The starting design is a 66-residue helical minibinder that lays its second and third helices against a putative RNA methylase from Brachybacterium.

Target sequence: MQRMVPTGPSASTPTSAPARALGPAPEVVLEVLDGCAELAAQEASALGPVRIIGSTEAVVATDDLTGAAALRRSVAAYLCIRIPARRPQELLETSVMRHLGQALQRLQQLRPRSARFTGLRLAAAGAGTPVMERLAQELAAAVDLPVDAEDGDLLVRVRPAARTDGAPRAWEVLARLTTRPLSTRAWRTVDYPGAVNATIAACVMTLMDVSGEDELLDMTCGSGTLLIEQSFLAAPRRAVGVDLAPAAIEAARAHQRAARRKGRIDWIVGDVLTADLPGGFTRIVANPPWGEIHGEHVTNQDLLASLLARADELGAPGCRVGILTHEIRRMHAVLADPACAWTAVDEHRFFQKGHHPRLFRLRRRDEP

Starting binder sequence: DKVKAFLDYIEKEIAKATTKEELLDLIDVLLDVSPKFHAKGLLKANPKNEKRFNEIVARLEKLLDQ

Modelled complex:
């Protein structure tokens, strides 16, 4: 059941009477990966003005919560409710609880019936204190949900707002818009080892600037994350994914079906270095496996060199190549070899817990 | 251990406090510092420190309500 939106008088005659001061637009706090903040802000700017707060956080001023829940370059999105309060117990005041309860009820109403929130989890410094435990109980009651401190899918973060000299203290109550982080894609129905983080994939494909005129190849597609995330941006004219592992391709096909995006992706089980592929690709990407590729031990640098030589064979004039890899020193060595056809346009660093992959964006040395 | 050192400091200051405003100032110090510990996972990393943090906050709130 969807709420009917009234068609109020939005085209009213202009008046010289001063408008009443309106409250600020609601704010949505974005959790982002380090290395993704600028790209996430660019995406969110379609919803409203964006401020980057730090390497892992941005804020967009918007009331388009459906749009915010669809962002792909952010890990999670939270409705931010700012409460003037000094002590945490002030959050329990009747007017504050009514305001918070109404906001959470709105979030529940926006959820599809098949994906409603089922339990509230409060996260805070001091979450085990009596004040915070009571706050969790009161908020859960307002949306007719149990408290589920371990597994609740309505995540509510409670924190003091950042403040500067002499500013009155305030609190931020951050209610996640979705039952899972945005980075946990609904289309990822198969847990395939070594899959690239989907938020990083969305950022990588954004940086590769792929449009509907492009011919796109993923040379080591695995379970399909890069190509599938590209389909949410823009379907290229052609998309081909190659992987040695039949199980990877089986997972990629399942993921593509679950994503329900238009645009064909041709999935090929084979060795990209030798497979009979059409040429003329304008964008080539690869996230080659690290440390266990093809069972080889000393050939990671040789593999990178072979992939780039193959990209030269398969690429159209003006082709751009993106290599996402942890093998930074080996990649630099390959690019420094005078025989390498490619040179770096730039390097883009990503920081995910325990992993610091880098995207090398490449062009042919003899092209602009 | 940065968390332990901070909690030791707060407990000593609670013992010295004689006014509600002094206790409110200690709440402010806790609130300025605790988001940094929480964001870094330092409270969850040591359950003894987390429990102690919760107990200190609860004690301050109780003292403020007297």

All the structures and binding outcomes here are computational predictions, and none has been measured.

Much of the site is rich in arginine. On binder helix 2, Asp25, Asp28 and Asp32 form salt bridges across the target's Arg86, Arg163 and Arg169, while Leu31 rests by its Pro160 and Trp171. On helix 3, Glu61, Leu64 and Asp65 gather around target Arg87. The binder's His38, Leu43, Phe53, Asn54, Val57 and Ala58 cover a different surface, a stretch of small, uncharged target residues from Ala124 to Pro130. This is the first working design, and each mutant is made from and compared with the working design of the moment.

## L24K+L64F

Binder Leu24 lies against the target's Arg86 and Arg87, and Leu64 also meets Arg87. With lysine and phenylalanine in their places, the mutant is predicted to bind far more weakly and has no reliable pose. A positive charge beside arginines is a likely problem, though the larger ring at 64 could also contribute.

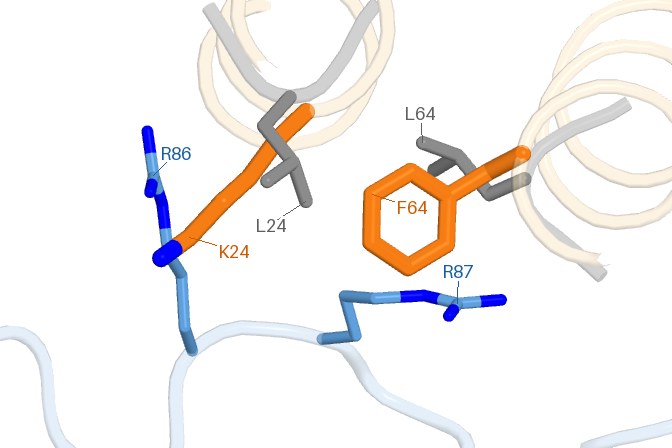
L24K+L64F is laid onto the earlier pose near target Arg86 and Arg87, with old side chains gray, new ones orange and target residues blue. Throughout, dashed lines are the polar contacts of just the one model drawn; only those that persist from model to model count as bonds in the text.

## L24F+D28A

Here Leu24 becomes aromatic, and alanine replaces Asp28, which pairs with target Arg86 and Arg169. The mutant ranks far lower, and its placement is uncertain. Losing a carboxylate among the arginines would plausibly be costly, but that cannot be separated from the added bulk at 24.

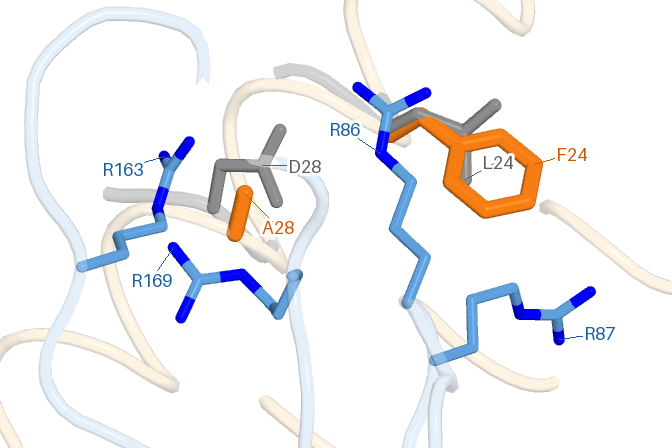
L24F+D28A is overlaid on the earlier pose with target Arg86, Arg87, Arg163 and Arg169.

## F53I

The binder's Phe53 covers Ala125 and Gly126 in a target loop. Changing it alone to isoleucine is predicted to weaken binding greatly, leaving no trustworthy pose. Hydrophobicity is apparently not enough here. Small residues leave their backbone exposed, and a broad, flat ring probably covers it better than a branched chain does.

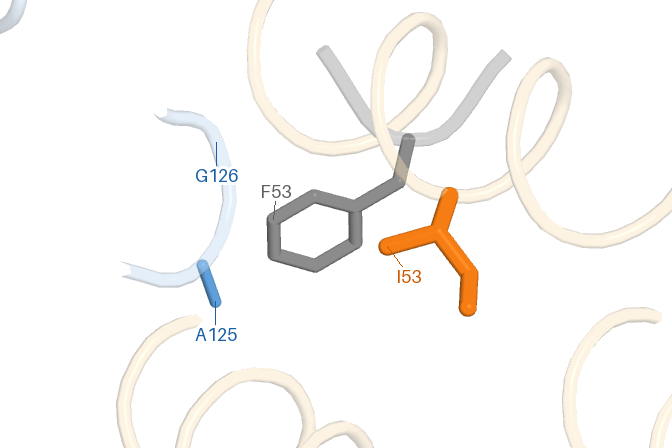
F53I is shown beside target Ala125 and Gly126.

## D32L+N54I

Two polar binder residues turn hydrophobic: Asp32, which bridges to target Arg163 and Arg169, and Asn54, which sits against Gly128 and Thr129. Predicted binding is much worse. The new contacts cannot be read with confidence, so the missing negative charge is only a suspect, and isoleucine may also fit the loop poorly.

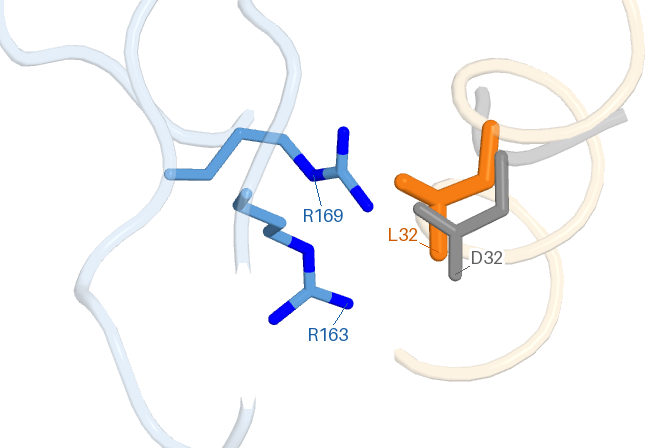
D32L is placed on the earlier pose next to target Arg163 and Arg169.

## D28W+N54Q

Tryptophan replaces Asp28, the partner of target Arg86 and Arg169, while glutamine lengthens Asn54 by the target's Gly128 and Thr129. This mutant ranks lower and lacks a dependable pose. Tryptophan can stack on arginine but cannot form a salt bridge. Both mutants lacking Asp28 lose ground, which suggests that the charge matters, although each carries a second change.

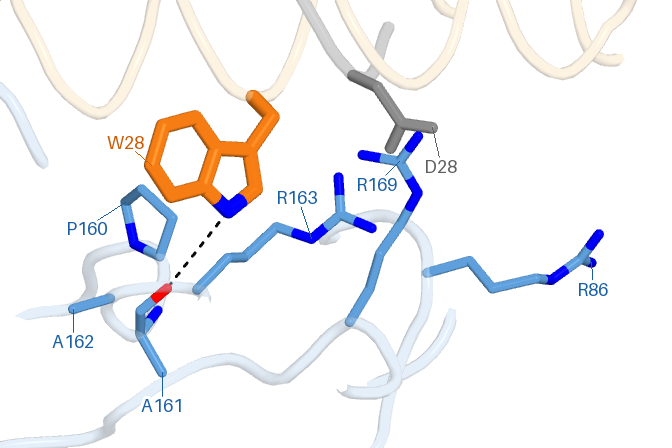
D28W appears with target Arg86, Arg169 and the stretch from Pro160 to Arg163.

## L31F+L64I

Binder Leu31 touches the target's Pro160, Arg169 and Trp171, and Leu64 leans on Arg87. Changing them to phenylalanine and isoleucine is predicted to strengthen binding greatly. Phe31 keeps the old partners and also reaches target Pro88. Ile64 stays on Arg87, though binder Leu24 slips off it. The ring probably fills the space among the prolines and tryptophan more completely, but neither change is tested alone. Both enter the working design.

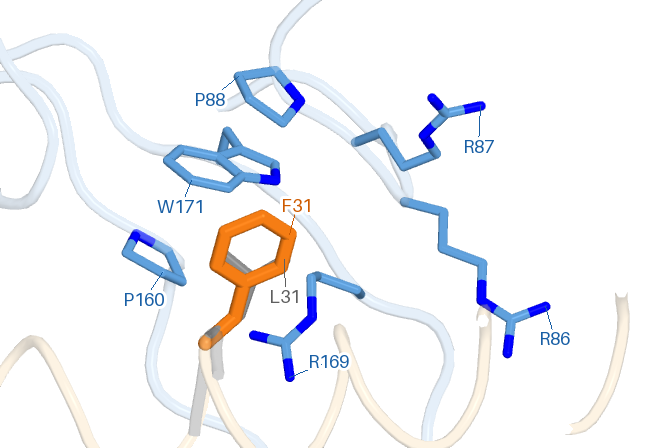
L31F is shown among target residues including Pro88, Pro160, Arg169 and Trp171.

## I64G+D65Q

Both changes concern target Arg87, which binder Ile64 packs against and Asp65 holds in a salt bridge. The mutant is predicted to bind much more weakly, with no well-defined pose. It gives up packing and charge together, and glycine may also fray the end of the helix.

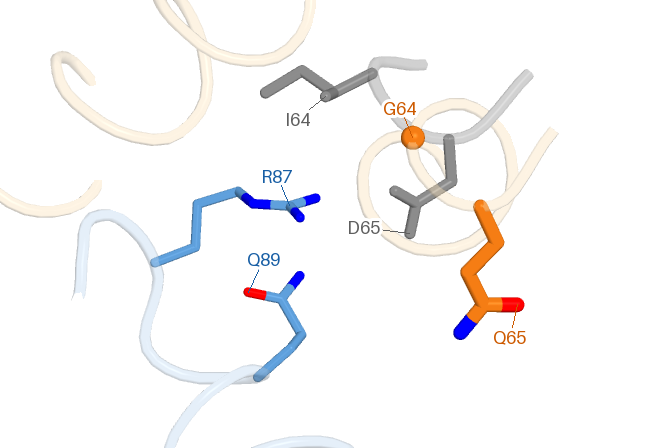
I64G+D65Q is shown near target Arg87 and Gln89.

## L30F+V57F

Phenylalanine replaces both Leu30, which has no consistent target contact, and Val57, which touches target Thr129. The pair is predicted to weaken binding. Phe30 still finds no steady partner, Phe57 now meets target Ala125 and Trp171, and the binder shifts. Some new packing appears along helix 2, but binder Asp25 loses its bridge to Arg86 and Phe31 leaves Pro88. A ring at 57 may be too large for the original seating.

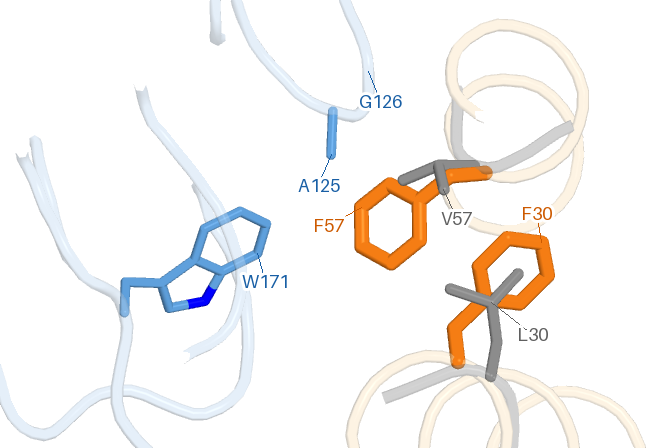
L30F+V57F is shown with target Ala125, Gly126 and Trp171, the old binder laid onto the new pose.

## F31Q+I64D

Glutamine takes the place of Phe31 among the target's Pro88, Pro160, Arg169 and Trp171, and aspartate replaces Ile64 against Arg87. The result ranks far lower and cannot be placed reliably. Lost nonpolar packing is the likely cause, and any attraction between the new acid and Arg87 apparently fails to compensate.

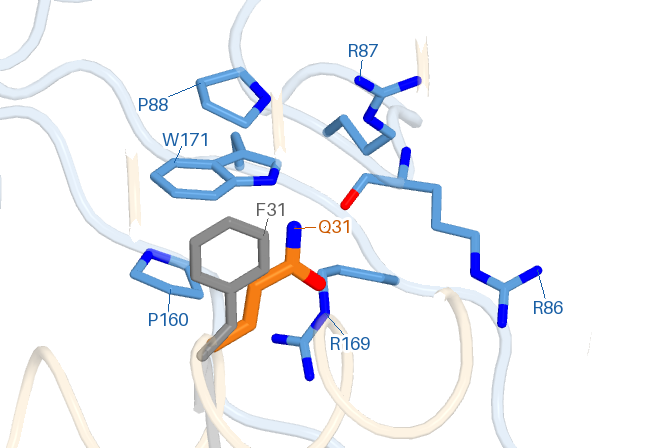
F31Q is superimposed on the earlier pose near target Pro88, Pro160, Arg169 and Trp171.

## L24D

In the working design, Leu24 rests on target Arg86. Aspartate here is predicted to bind far worse, and it only grazes Arg86 and Arg87. Arginine offers a hydrocarbon stem as well as a charge. Leucine probably uses that surface, whereas the short aspartate neither covers it nor forms a salt bridge.

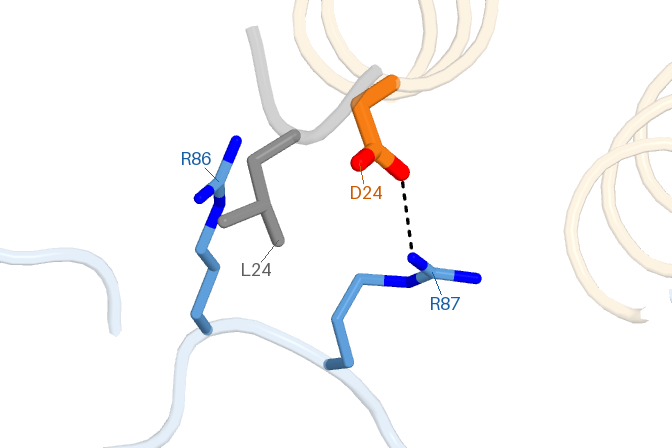
L24D is shown alongside target Arg86 and Arg87.

## P35E

Pro35 sits within binder helix 2 and contacts target Pro160. With glutamate there, the mutant is predicted to bind more tightly. Glu35 packs against both Arg159 and Pro160, without a salt bridge. Nearby, binder Asp28 switches its bridge from Arg86 to Arg163, and Phe31 trades Arg169 for target Met132. Removing proline may regularize the helix, and a longer, acidic side chain should suit these positive surroundings. The change is carried forward.

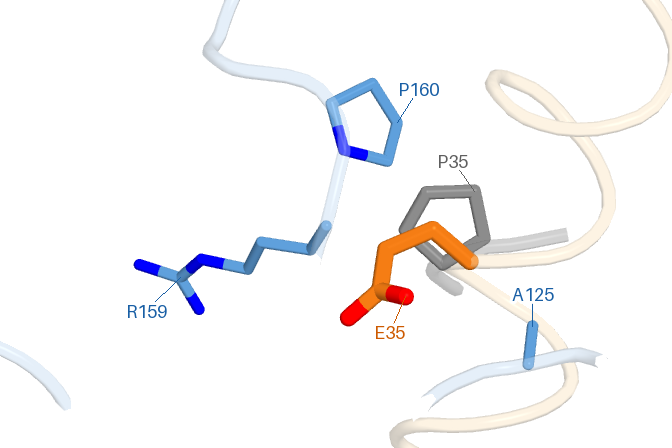
P35E is drawn with target Ala125, Arg159 and Pro160.

## I27E

Binder Ile27, which just brushes target Arg87, becomes glutamate. Predicted binding is essentially unchanged. Glu27 does form a salt bridge with Arg87, but binder Glu61 loses its own and hydrogen-bonds to target Gln89 instead. Among other small rearrangements, this looks like one acid substituting for another with little net gain. The working design keeps Ile27.

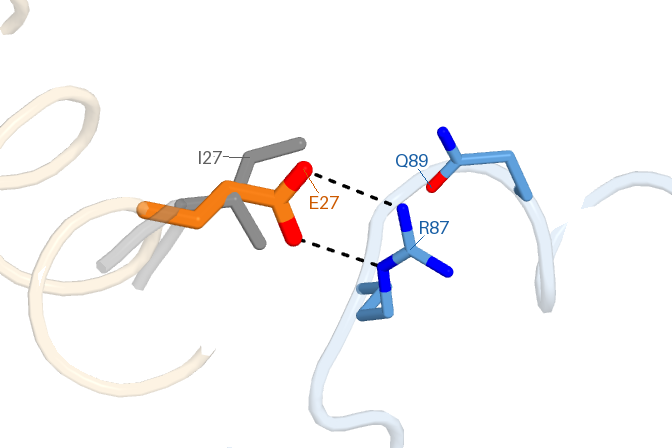
I27E is shown by target Arg87 and Gln89.

## V57E

This change puts an acid where binder Val57 meets target Thr129. It is predicted to weaken binding severely, and no convincing pose emerges. This part of the site is uncharged, so a carboxylate would probably shed water without finding a compensating partner.

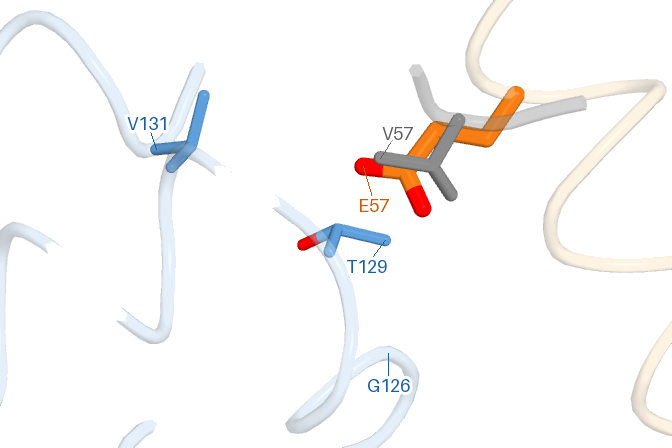
V57E appears beside target Gly126, Thr129 and Val131.

## S34G+A58V

Binder Ser34 makes only glancing contact with target Ala125, as Ala58 now does with Pro130. With glycine and valine in their places, the mutant ranks higher. Gly34 remains marginal, while Val58 settles against target Thr129. Binder Asp28 regains its bridge to Arg86, though Glu61 loses its bridge to Arg87 and Phe31 leaves Met132. Better coverage of Thr129 is a reasonable explanation, but the glycine's share is unknown. Both changes are kept.

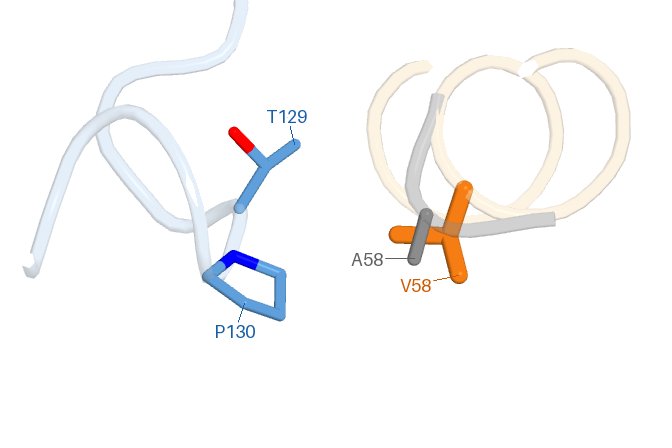
A58V is shown with target Thr129 and Pro130.

## The final design and what the target favors

The best design overall is L31F+S34G+P35E+A58V+L64I. It is predicted to bind far better than the start, and its interface is modelled with confidence.

Final binder sequence: DKVKAFLDYIEKEIAKATTKEELLDLIDVLFDVGEKFHAKGLLKANPKNEKRFNEIVVRLEKLIDQ

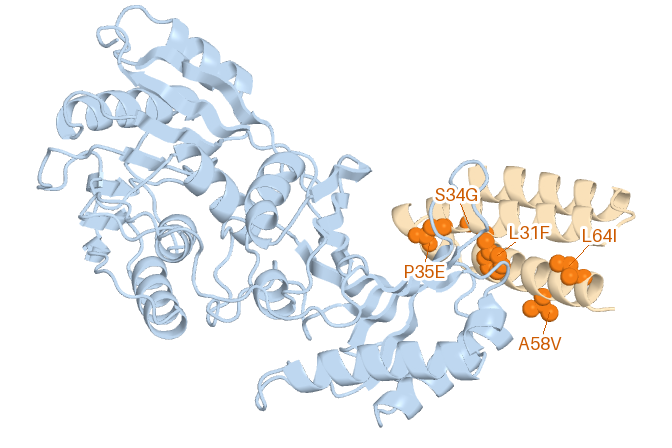
The whole final complex has the target in pale blue and the binder in pale orange, with side chains that differ from the start as orange spheres.

The predictions favor an acidic binder face directed at the target's arginines. Binder Glu21, Asp25 and Asp28 pair with Arg86, Asp28 also reaches Arg163 and Arg169, Asp32 pairs with Arg169, and Asp65 holds Arg87. At position 35, glutamate is preferred to proline against the target's Arg159 and Pro160.

Between those charges, they favor nonpolar packing: leucine at 24 and isoleucine at 64 against the arginines, and phenylalanine at 31 against target Pro88 and Trp171. The uncharged target loop is best served by a flat ring at binder position 53 and compact valines at 57 and 58, with His38, Leu43 and Asn54 completing the cover. The preferences at 31, 58 and 64 rest on paired changes, as does the evidence for keeping the acids at 28, 32 and 65.

The predictions argue against removing those acids, replacing the ring at 53 with a branched chain, or putting an acid at 24 or 57, and more tentatively against a bulky residue at 57. Even on so positive a target, added negative charge looks useful only where it preserves the packing.